Designing a minibinder against a FlgD/Vpr Ig-like domain-containing protein

The site on this FlgD/Vpr Ig-like domain-containing protein from Poribacteria bacterium poses a mixed chemical problem. Its helices set oily side chains among acidic ones, while nearby strands and loops offer aromatic rings and charges. A binder must cover the nonpolar surface without leaving polar groups buried and unpaired. All structures and effects described here were computed, and none was confirmed by experiment.

The target sequence, possibly one domain of the protein, was: MVENWIHLAEKEDDGSEEFSQGISMLREILESLKPDETLLMNNYPNPFNPETWIPYHLSQDSDVVIRIYDTTGKIVRTLDMGFQSFGYYAGRDKSAYWDGRTENGELVSSGTYFYQLETDQYSETRKMVILK

The starting binder, 63 residues with two helices joined by a loop, was: MSERKKKKFEEVYEKLLEIVEKYKEASEIPEPTDDQDEEYESIEESLDDNLQYLFFLMRNKKQ

In silico complex, binder last:
Amino acid sequence: MVENWIHLAEKEDDGSEEFSQGISMLREILESLKPDETLLMNNYPNPFNPETWIPYHLSQDSDVVIRIYDTTGKIVRTLDMGFQSFGYYAGRDKSAYWDGRTENGELVSSGTYFYQLETDQYSETRKMVILK
Amino acid sequence: MSERKKKKFEEVYEKLLEIVEKYKEASEIPEPTDDQDEEYESIEESLDDNLQYLFFLMRNKKQ
Repeated sequence: MVENWIHLAEKEDDGSEEFSQGISMLREILESLKPDETLLMNNYPNPFNPETWIPYHLSQDSDVVIRIYDTTGKIVRTLDMGFQSFGYYAGRDKSAYWDGRTENGELVSSGTYFYQLETDQYSETRKMVILK
Repeated sequence: MSERKKKKFEEVYEKLLEIVEKYKEASEIPEPTDDQDEEYESIEESLDDNLQYLFFLMRNKKQ
């Protein structure tokens, strides 16, 4: 949204004070929209059966991968979110989604699992609980 | 650029900052209700409308 307005303004930039002021303000608005930090949040629902959403914020454009582990440290599932712009990935339509299945499509058992958000510059792991 | 136009820029900028704060609060809600989703959409529309007005101020040299 704001990036599209910046691109449009830069294409039409005529060197005037109006454009200089407007582009500066657009860039300040863009910066103010960015999350202060990249942050992994608590999954919801928790406990869950069989599905959950994994919310997070991105303070900068990132390649995002979420890895799900069992208590032994074995990867159960990888959710490759791909390249994502900065923003708030907290609602059901934007959060990462896990259906409670392994890479092979099998439902996991009740218990404790861990989900890790990883980007080039950020890594954090949190605990979640499946209660069937 | 006239002082009147500088004030218009400042007014829309302050409005945009206000809308941004509301946008961030709404965007952080992990499991929004239907009412919260409607408010989020309204905030997005207000943000885009005011960005459009800012762009109008940039293009319209007669104000």

Below, a letter with a number, such as W5, always names a target residue, and a position always belongs to the binder. Each step was built on and compared with the reference, the best design up to that point.

The first step changed F to A at position 9, L to Y at position 54 and K to R at position 61, a set predicted to be damaging. Alanine gave up the first helix's ring contacts with E18, Q21 and M25. Tyrosine in the second helix added G22, but arginine in the tail traded a salt bridge with D14 for a hydrogen bond to the E18 backbone. Either loss could have contributed, and the reference stood.

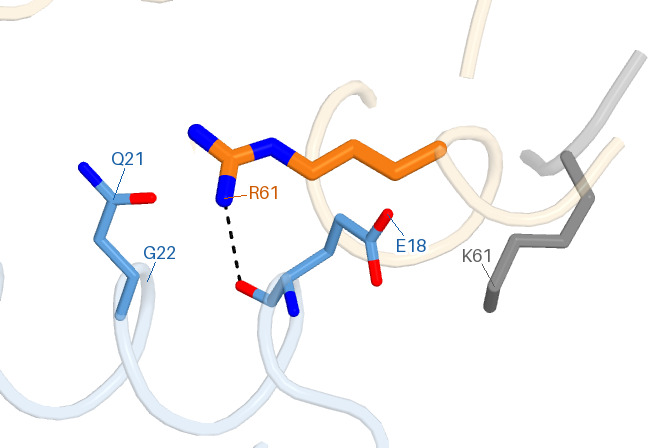
K to R at position 61 near E18, Q21 and G22, with the old binder laid onto the new pose, the old side chain gray, the new one orange and target residues blue. Each close-up shows one of several predicted models, with close polar atoms joined by dashes; the description keeps to bonds found in a majority of the models.

Changing L to I at position 16, E to F at position 28 and F to K at position 55 was computed to be unfavorable. Isoleucine still met I29, and the new phenylalanine exchanged Y88 for L39. Lysine kept W5 but lost L8 and A9, and the binder shifted. A charge seems ill suited to that nonpolar patch, though it was not tested alone. The edits were dropped.

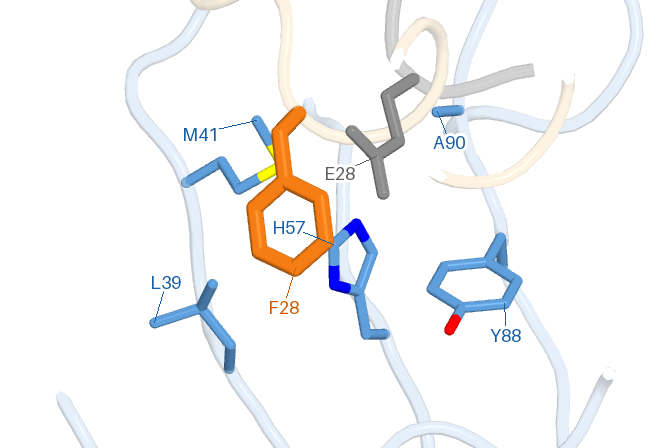
E to F at position 28, with L39, M41, H57, Y88 and A90.

Next came F to M at position 9, which was predicted to be advantageous. Methionine kept E18 and M25 while releasing Q21. Its flexible chain may fit against this helix more easily than a rigid ring, although contacts also rearranged far away, around H57 and Y44. This design became the reference.

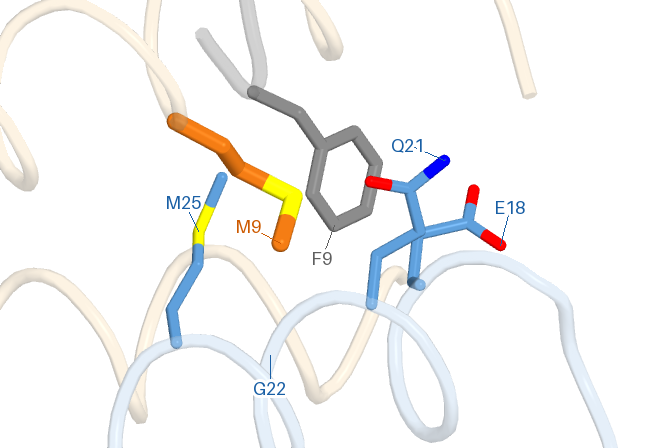
F to M at position 9, with E18, Q21, G22 and M25.

The edits S to A at position 27, E to S at position 28 and E to N at position 31 were together computed to be favorable. At the end of the first helix, alanine stayed against Y88, and serine, like the glutamate before it, only grazed the target. In the loop, asparagine settled against Y44 and hydrogen-bonded to R92, while the proline at position 30 gained M41, Y44 and P55. Smaller, neutral side chains may have let this turn sit closer. All three were carried forward.

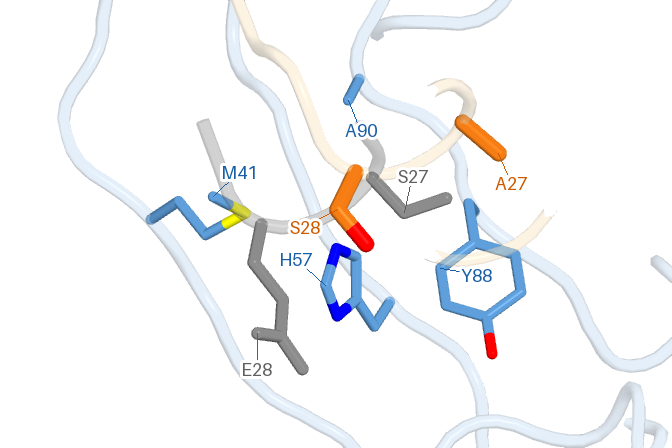
S to A at position 27 and E to S at position 28, with M41, H57, Y88 and A90.

Combining M to K at position 1, K to Y at position 24, D to L at position 48 and K to H at position 61 was predicted to be severely damaging. The binder's first residue let go of E17, E18 and Q21, and tyrosine lost the hydrogen bond to the S32 backbone. Leucine could not replace aspartate's hydrogen bond to W5, and histidine made a hydrogen bond to D14 in place of the salt bridge. With the blame impossible to divide, none was kept.

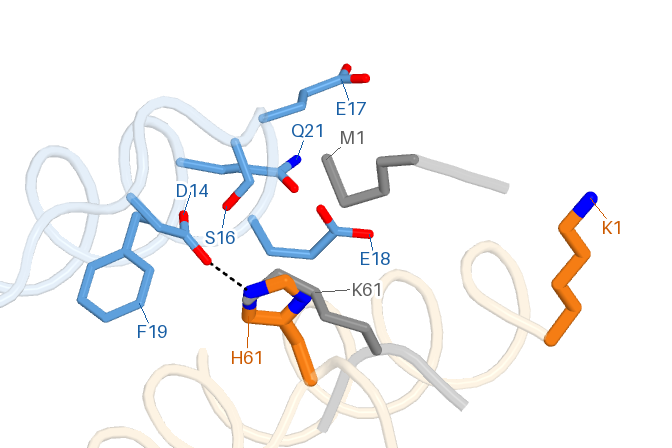
K to H at position 61 and M to K at position 1, with D14, S16, E17, E18, F19 and Q21.

The following step made M to Y at position 1, A to Y at position 27, Q to F at position 52 and L to F at position 54, and was computed to be strongly unfavorable. The rings at positions 27 and 54 reached A90 and G22, respectively, and position 52 still touched W5. However, position 1 again detached, and position 9 lost E18 and M25. The added bulk may have disturbed the fit along the target's helix. The reference stayed.

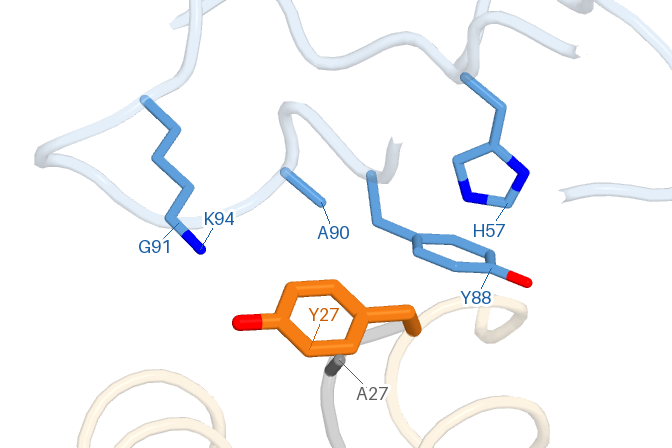
A to Y at position 27, with H57, Y88, A90, G91 and K94.

On its own, L to S at position 51 was predicted to be tolerated, with no clear change. Serine in the second helix kept W5 but lost M1 and V2, while the leucine at position 47 picked up V2 and L33, perhaps compensating. The edit was not adopted at this step.

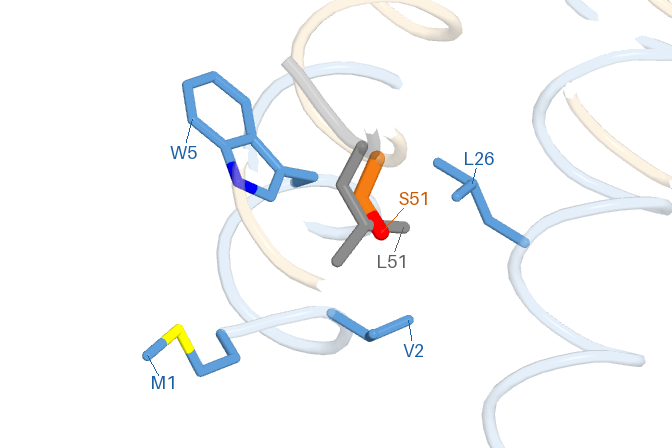
L to S at position 51, with M1, V2, W5 and L26.

L to S at position 51 then returned with E to S at position 18, D to L at position 37 and Q to D at position 63, and the group was predicted to be advantageous. Positions 18 and 63 had no lasting target contact before or after. Leucine at position 37, early in the second helix, lay against Y44 and R92, which aspartate had not engaged. An aromatic face and an arginine's hydrocarbon stem both suit leucine, making it a plausible but unisolated contributor. The reference took all four edits.

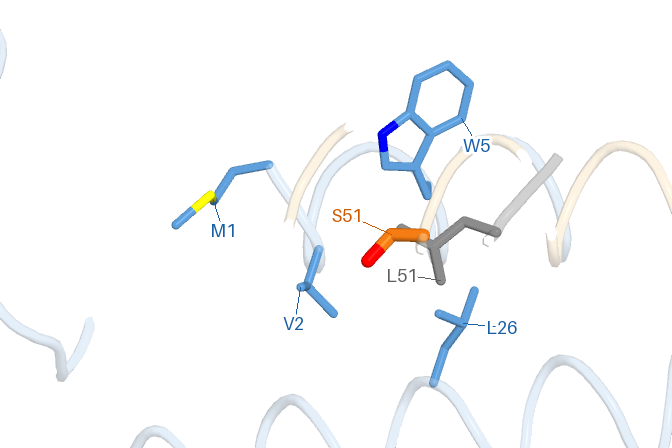
L to S at position 51, shown with M1, V2, W5 and L26.

For L to Y at position 16, L to N at position 54 and F to A at position 55, the computed effect was highly unfavorable. Tyrosine added V2 to its contact with I29. Asparagine left M25 and L26 for W5, alanine abandoned W5, L8, A9 and E12, and the binder moved. Removing neighboring hydrophobic side chains probably undermined the second helix's seating. The set was discarded.

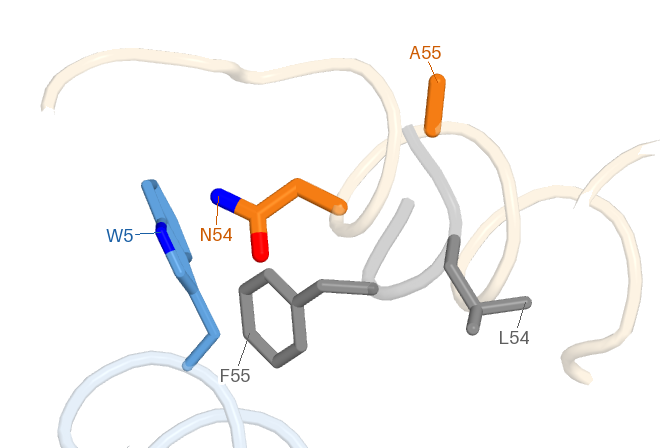
F to A at position 55 and L to N at position 54 near W5, with the old binder laid onto the new pose.

Another step joined S to A at position 28, P to D at position 32, E to M at position 38 and S to F at position 51, and was predicted to be very damaging. Phenylalanine reached M1, V2, L26 and I29 as well as W5. Alanine engaged H57 and Y88, aspartate kept Y44, and methionine lost a faint touch on R92. These contacts explain the result poorly; crowding by the ring or loss of proline's loop rigidity are possibilities. Nothing was carried forward.

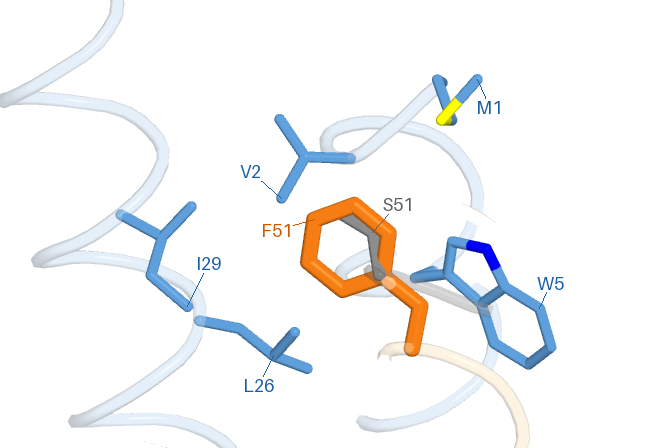
S to F at position 51, with M1, V2, W5, L26 and I29.

E to G at position 41 was predicted to be tolerated. Its salt bridge with R92 vanished, but the aspartate at position 34 formed one instead, suggesting that this arginine can switch partners. The reference kept its glutamate.

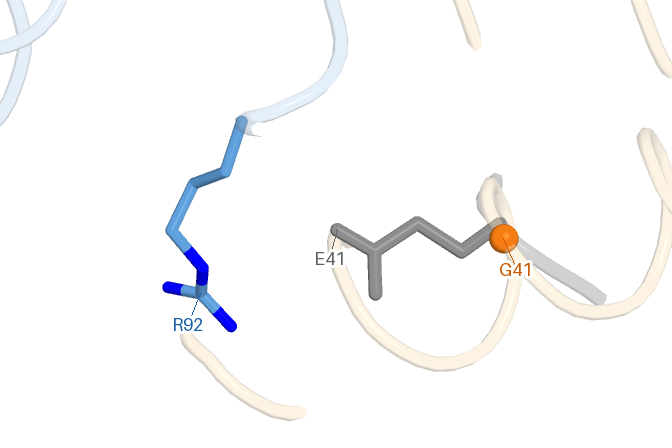
E to G at position 41, with R92.

The single edit M to N at position 58 was computed to be unfavorable. Near the end of the second helix, methionine had spanned A9, E18, F19, G22 and L26. Asparagine kept F19 and G22 and hydrogen-bonded to the F19 backbone, while position 1 lost E17 and Q21. The new bond apparently could not repay the lost hydrophobic burial, so methionine stayed.

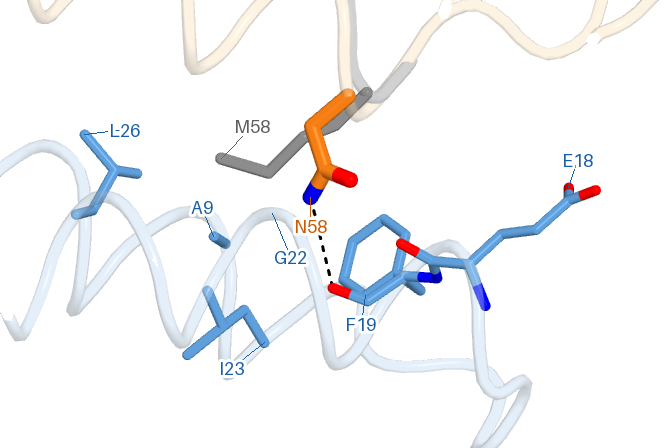
M to N at position 58, with A9, E18, F19, G22, I23 and L26.

With Y to D at position 13, S to R at position 28 and Y to L at position 40, the prediction was essentially unchanged. Aspartate kept M25 but lost I29 and replaced a hydrogen bond to E28 with a close approach of like charges. Arginine gained a hydrogen bond to Y88, possibly offsetting this, and leucine still covered A90 and G91. The reference was retained.

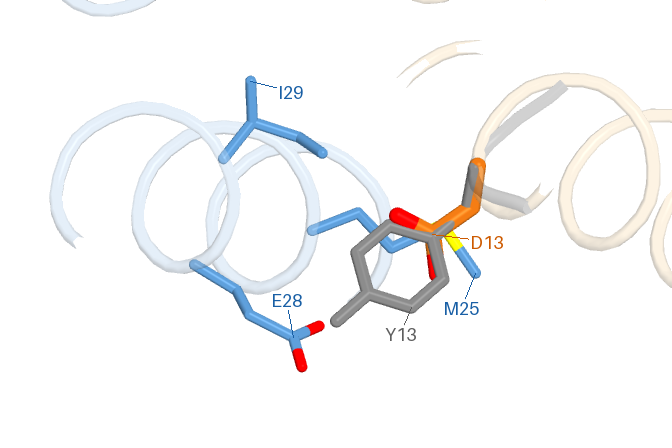
Y to D at position 13, with M25, E28 and I29.

The set S to T at position 28, E to D at position 38, Y to F at position 40 and F to L at position 55 was predicted to be tolerated. Threonine rested against H57, aspartate paired with R92, and phenylalanine preserved the A90 and G91 contacts. Leucine lost E12 but held W5, L8 and A9, suggesting that this patch does not require a ring. None was adopted.

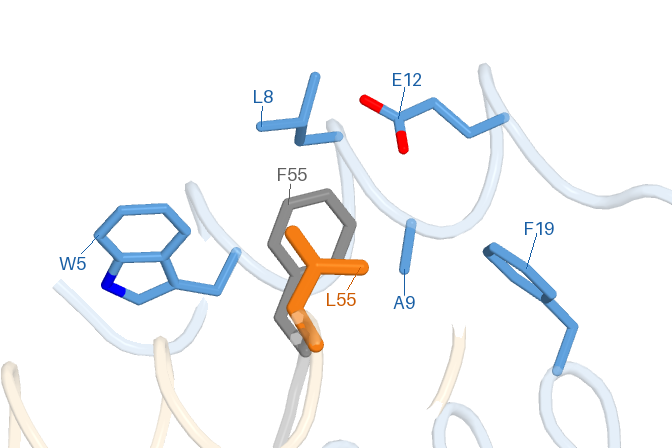
F to L at position 55, with W5, L8, A9, E12 and F19.

F to M at position 55 was computed to be neutral. Methionine retained phenylalanine's partners and added F19, although position 58 lost A9 and L26. A sizeable nonpolar side chain again seemed sufficient, and the reference did not change.

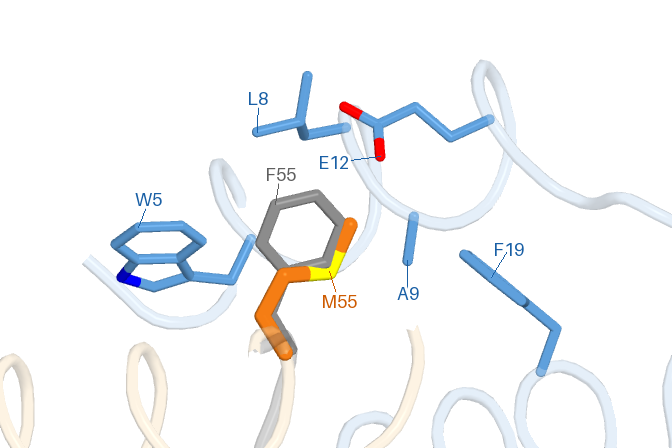
F to M at position 55, with W5, L8, A9, E12 and F19.

Together, P to N at position 32, D to S at position 48 and K to R at position 61 were predicted to be heavily damaging. Asparagine only brushed Y44. Serine still hydrogen-bonded to W5 but lost the M1 backbone, and arginine gave up both the D14 salt bridge and E18. Each position had been edited in an earlier unfavorable set, but never alone, so the cause remained uncertain. The edits were dropped.

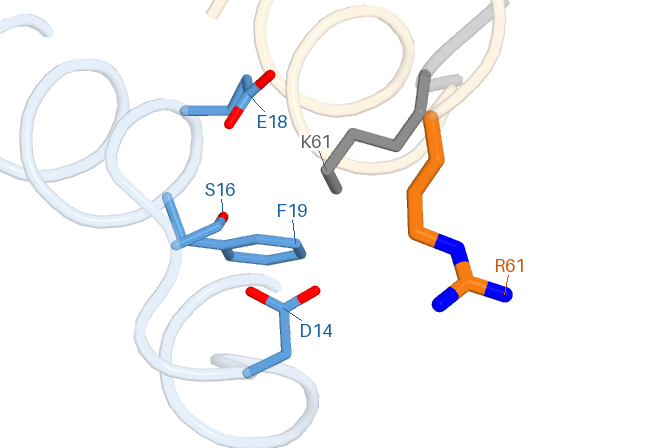
K to R at position 61, with D14, S16, E18 and F19.

Shortening a side chain, L to V at position 47, was predicted to be tolerated. Valine lost M1 and only skimmed V2 and L33, while positions 24 and 41 gained hydrogen bonds to the target's backbone. Close packing here appeared dispensable, but leucine remained in the reference.

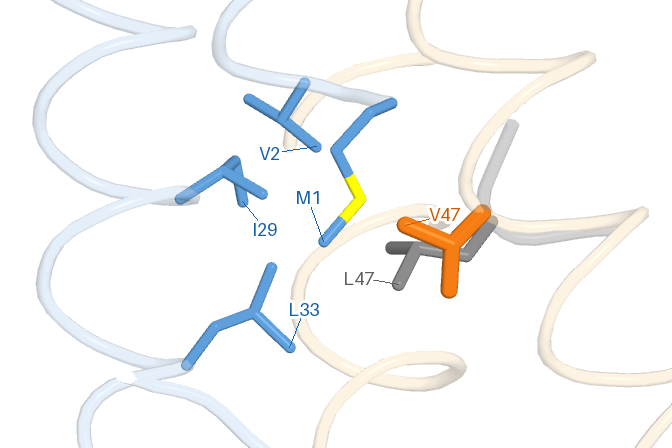
L to V at position 47, with M1, V2, I29 and L33.

Changing Q to D at position 36, E to A at position 38, Y to L at position 40 and E to K at position 41 made no clear computed difference. Position 36 stayed out of contact, and leucine kept A90 but lost G91. Positions 38 and 41 released R92, and position 34 again supplied a salt bridge, which may explain the tolerance. The reference stood.

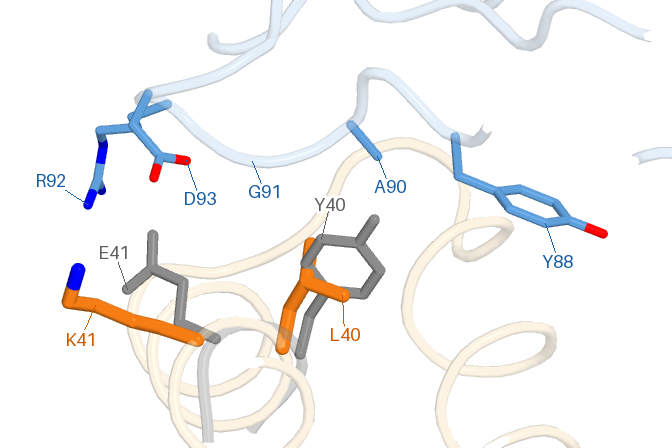
Y to L at position 40 and E to K at position 41, with Y88, A90, G91, R92 and D93.

The edits L to I at position 16, L to Y at position 17 and Y to L at position 40 were predicted to be tolerated. Both first-helix positions kept I29, and tyrosine added S32 and a hydrogen bond to the E28 backbone, while position 40 lost G91. The extra contacts brought no net gain, and the set was not kept.

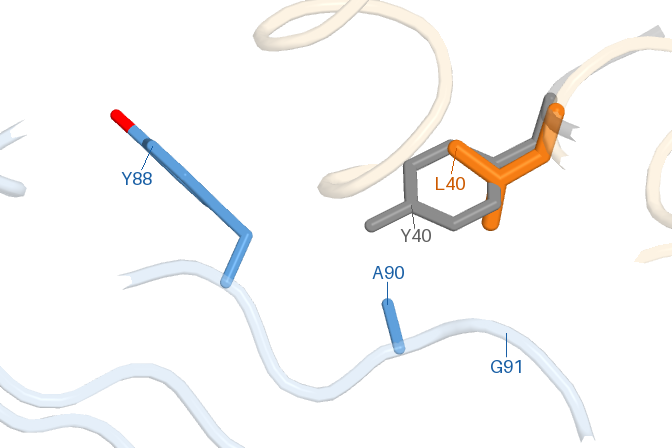
Y to L at position 40, with Y88, A90 and G91.

The best design overall was therefore the reference from the eighth step, carrying the edits at positions 9, 18, 27, 28, 31, 37, 51 and 63. It was computed to be far more favorable than the start, with a confidently predicted interface.

Its sequence was: MSERKKKKMEEVYEKLLSIVEKYKEAASIPNPTDDQLEEYESIEESLDDNSQYLFFLMRNKKD

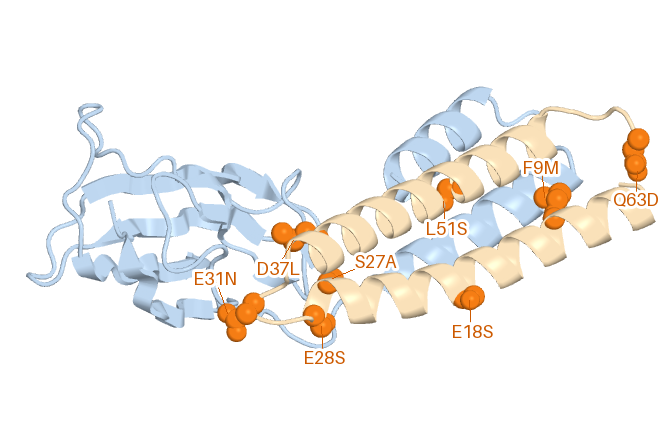
The whole final complex, with the target pale blue, the binder pale orange and side chains that differ from the start as orange spheres.

The predictions favor a binder that covers the target's helices with well-fitted nonpolar side chains. The clearest evidence supports methionine over phenylalanine at position 9, against E18 and M25, and methionine over asparagine at position 58, against F19 and L26. Position 55 accepts phenylalanine, methionine or leucine over W5, L8 and A9. Grouped edits also point to leucine at position 54, small residues at positions 27 and 28, asparagine at position 31, and leucine at position 37 against Y44 and R92.

With less certainty, the predictions favor keeping methionine at position 1, proline at position 32, aspartate at position 48 for M1 and W5, and lysine at position 61 for D14. Positions 40, 41 and 47 allow some variation, and position 51 can be small. They argue against short polar or charged residues in the hydrophobic patch at positions 54, 55 and 58, and against adding rings simply to make more contact.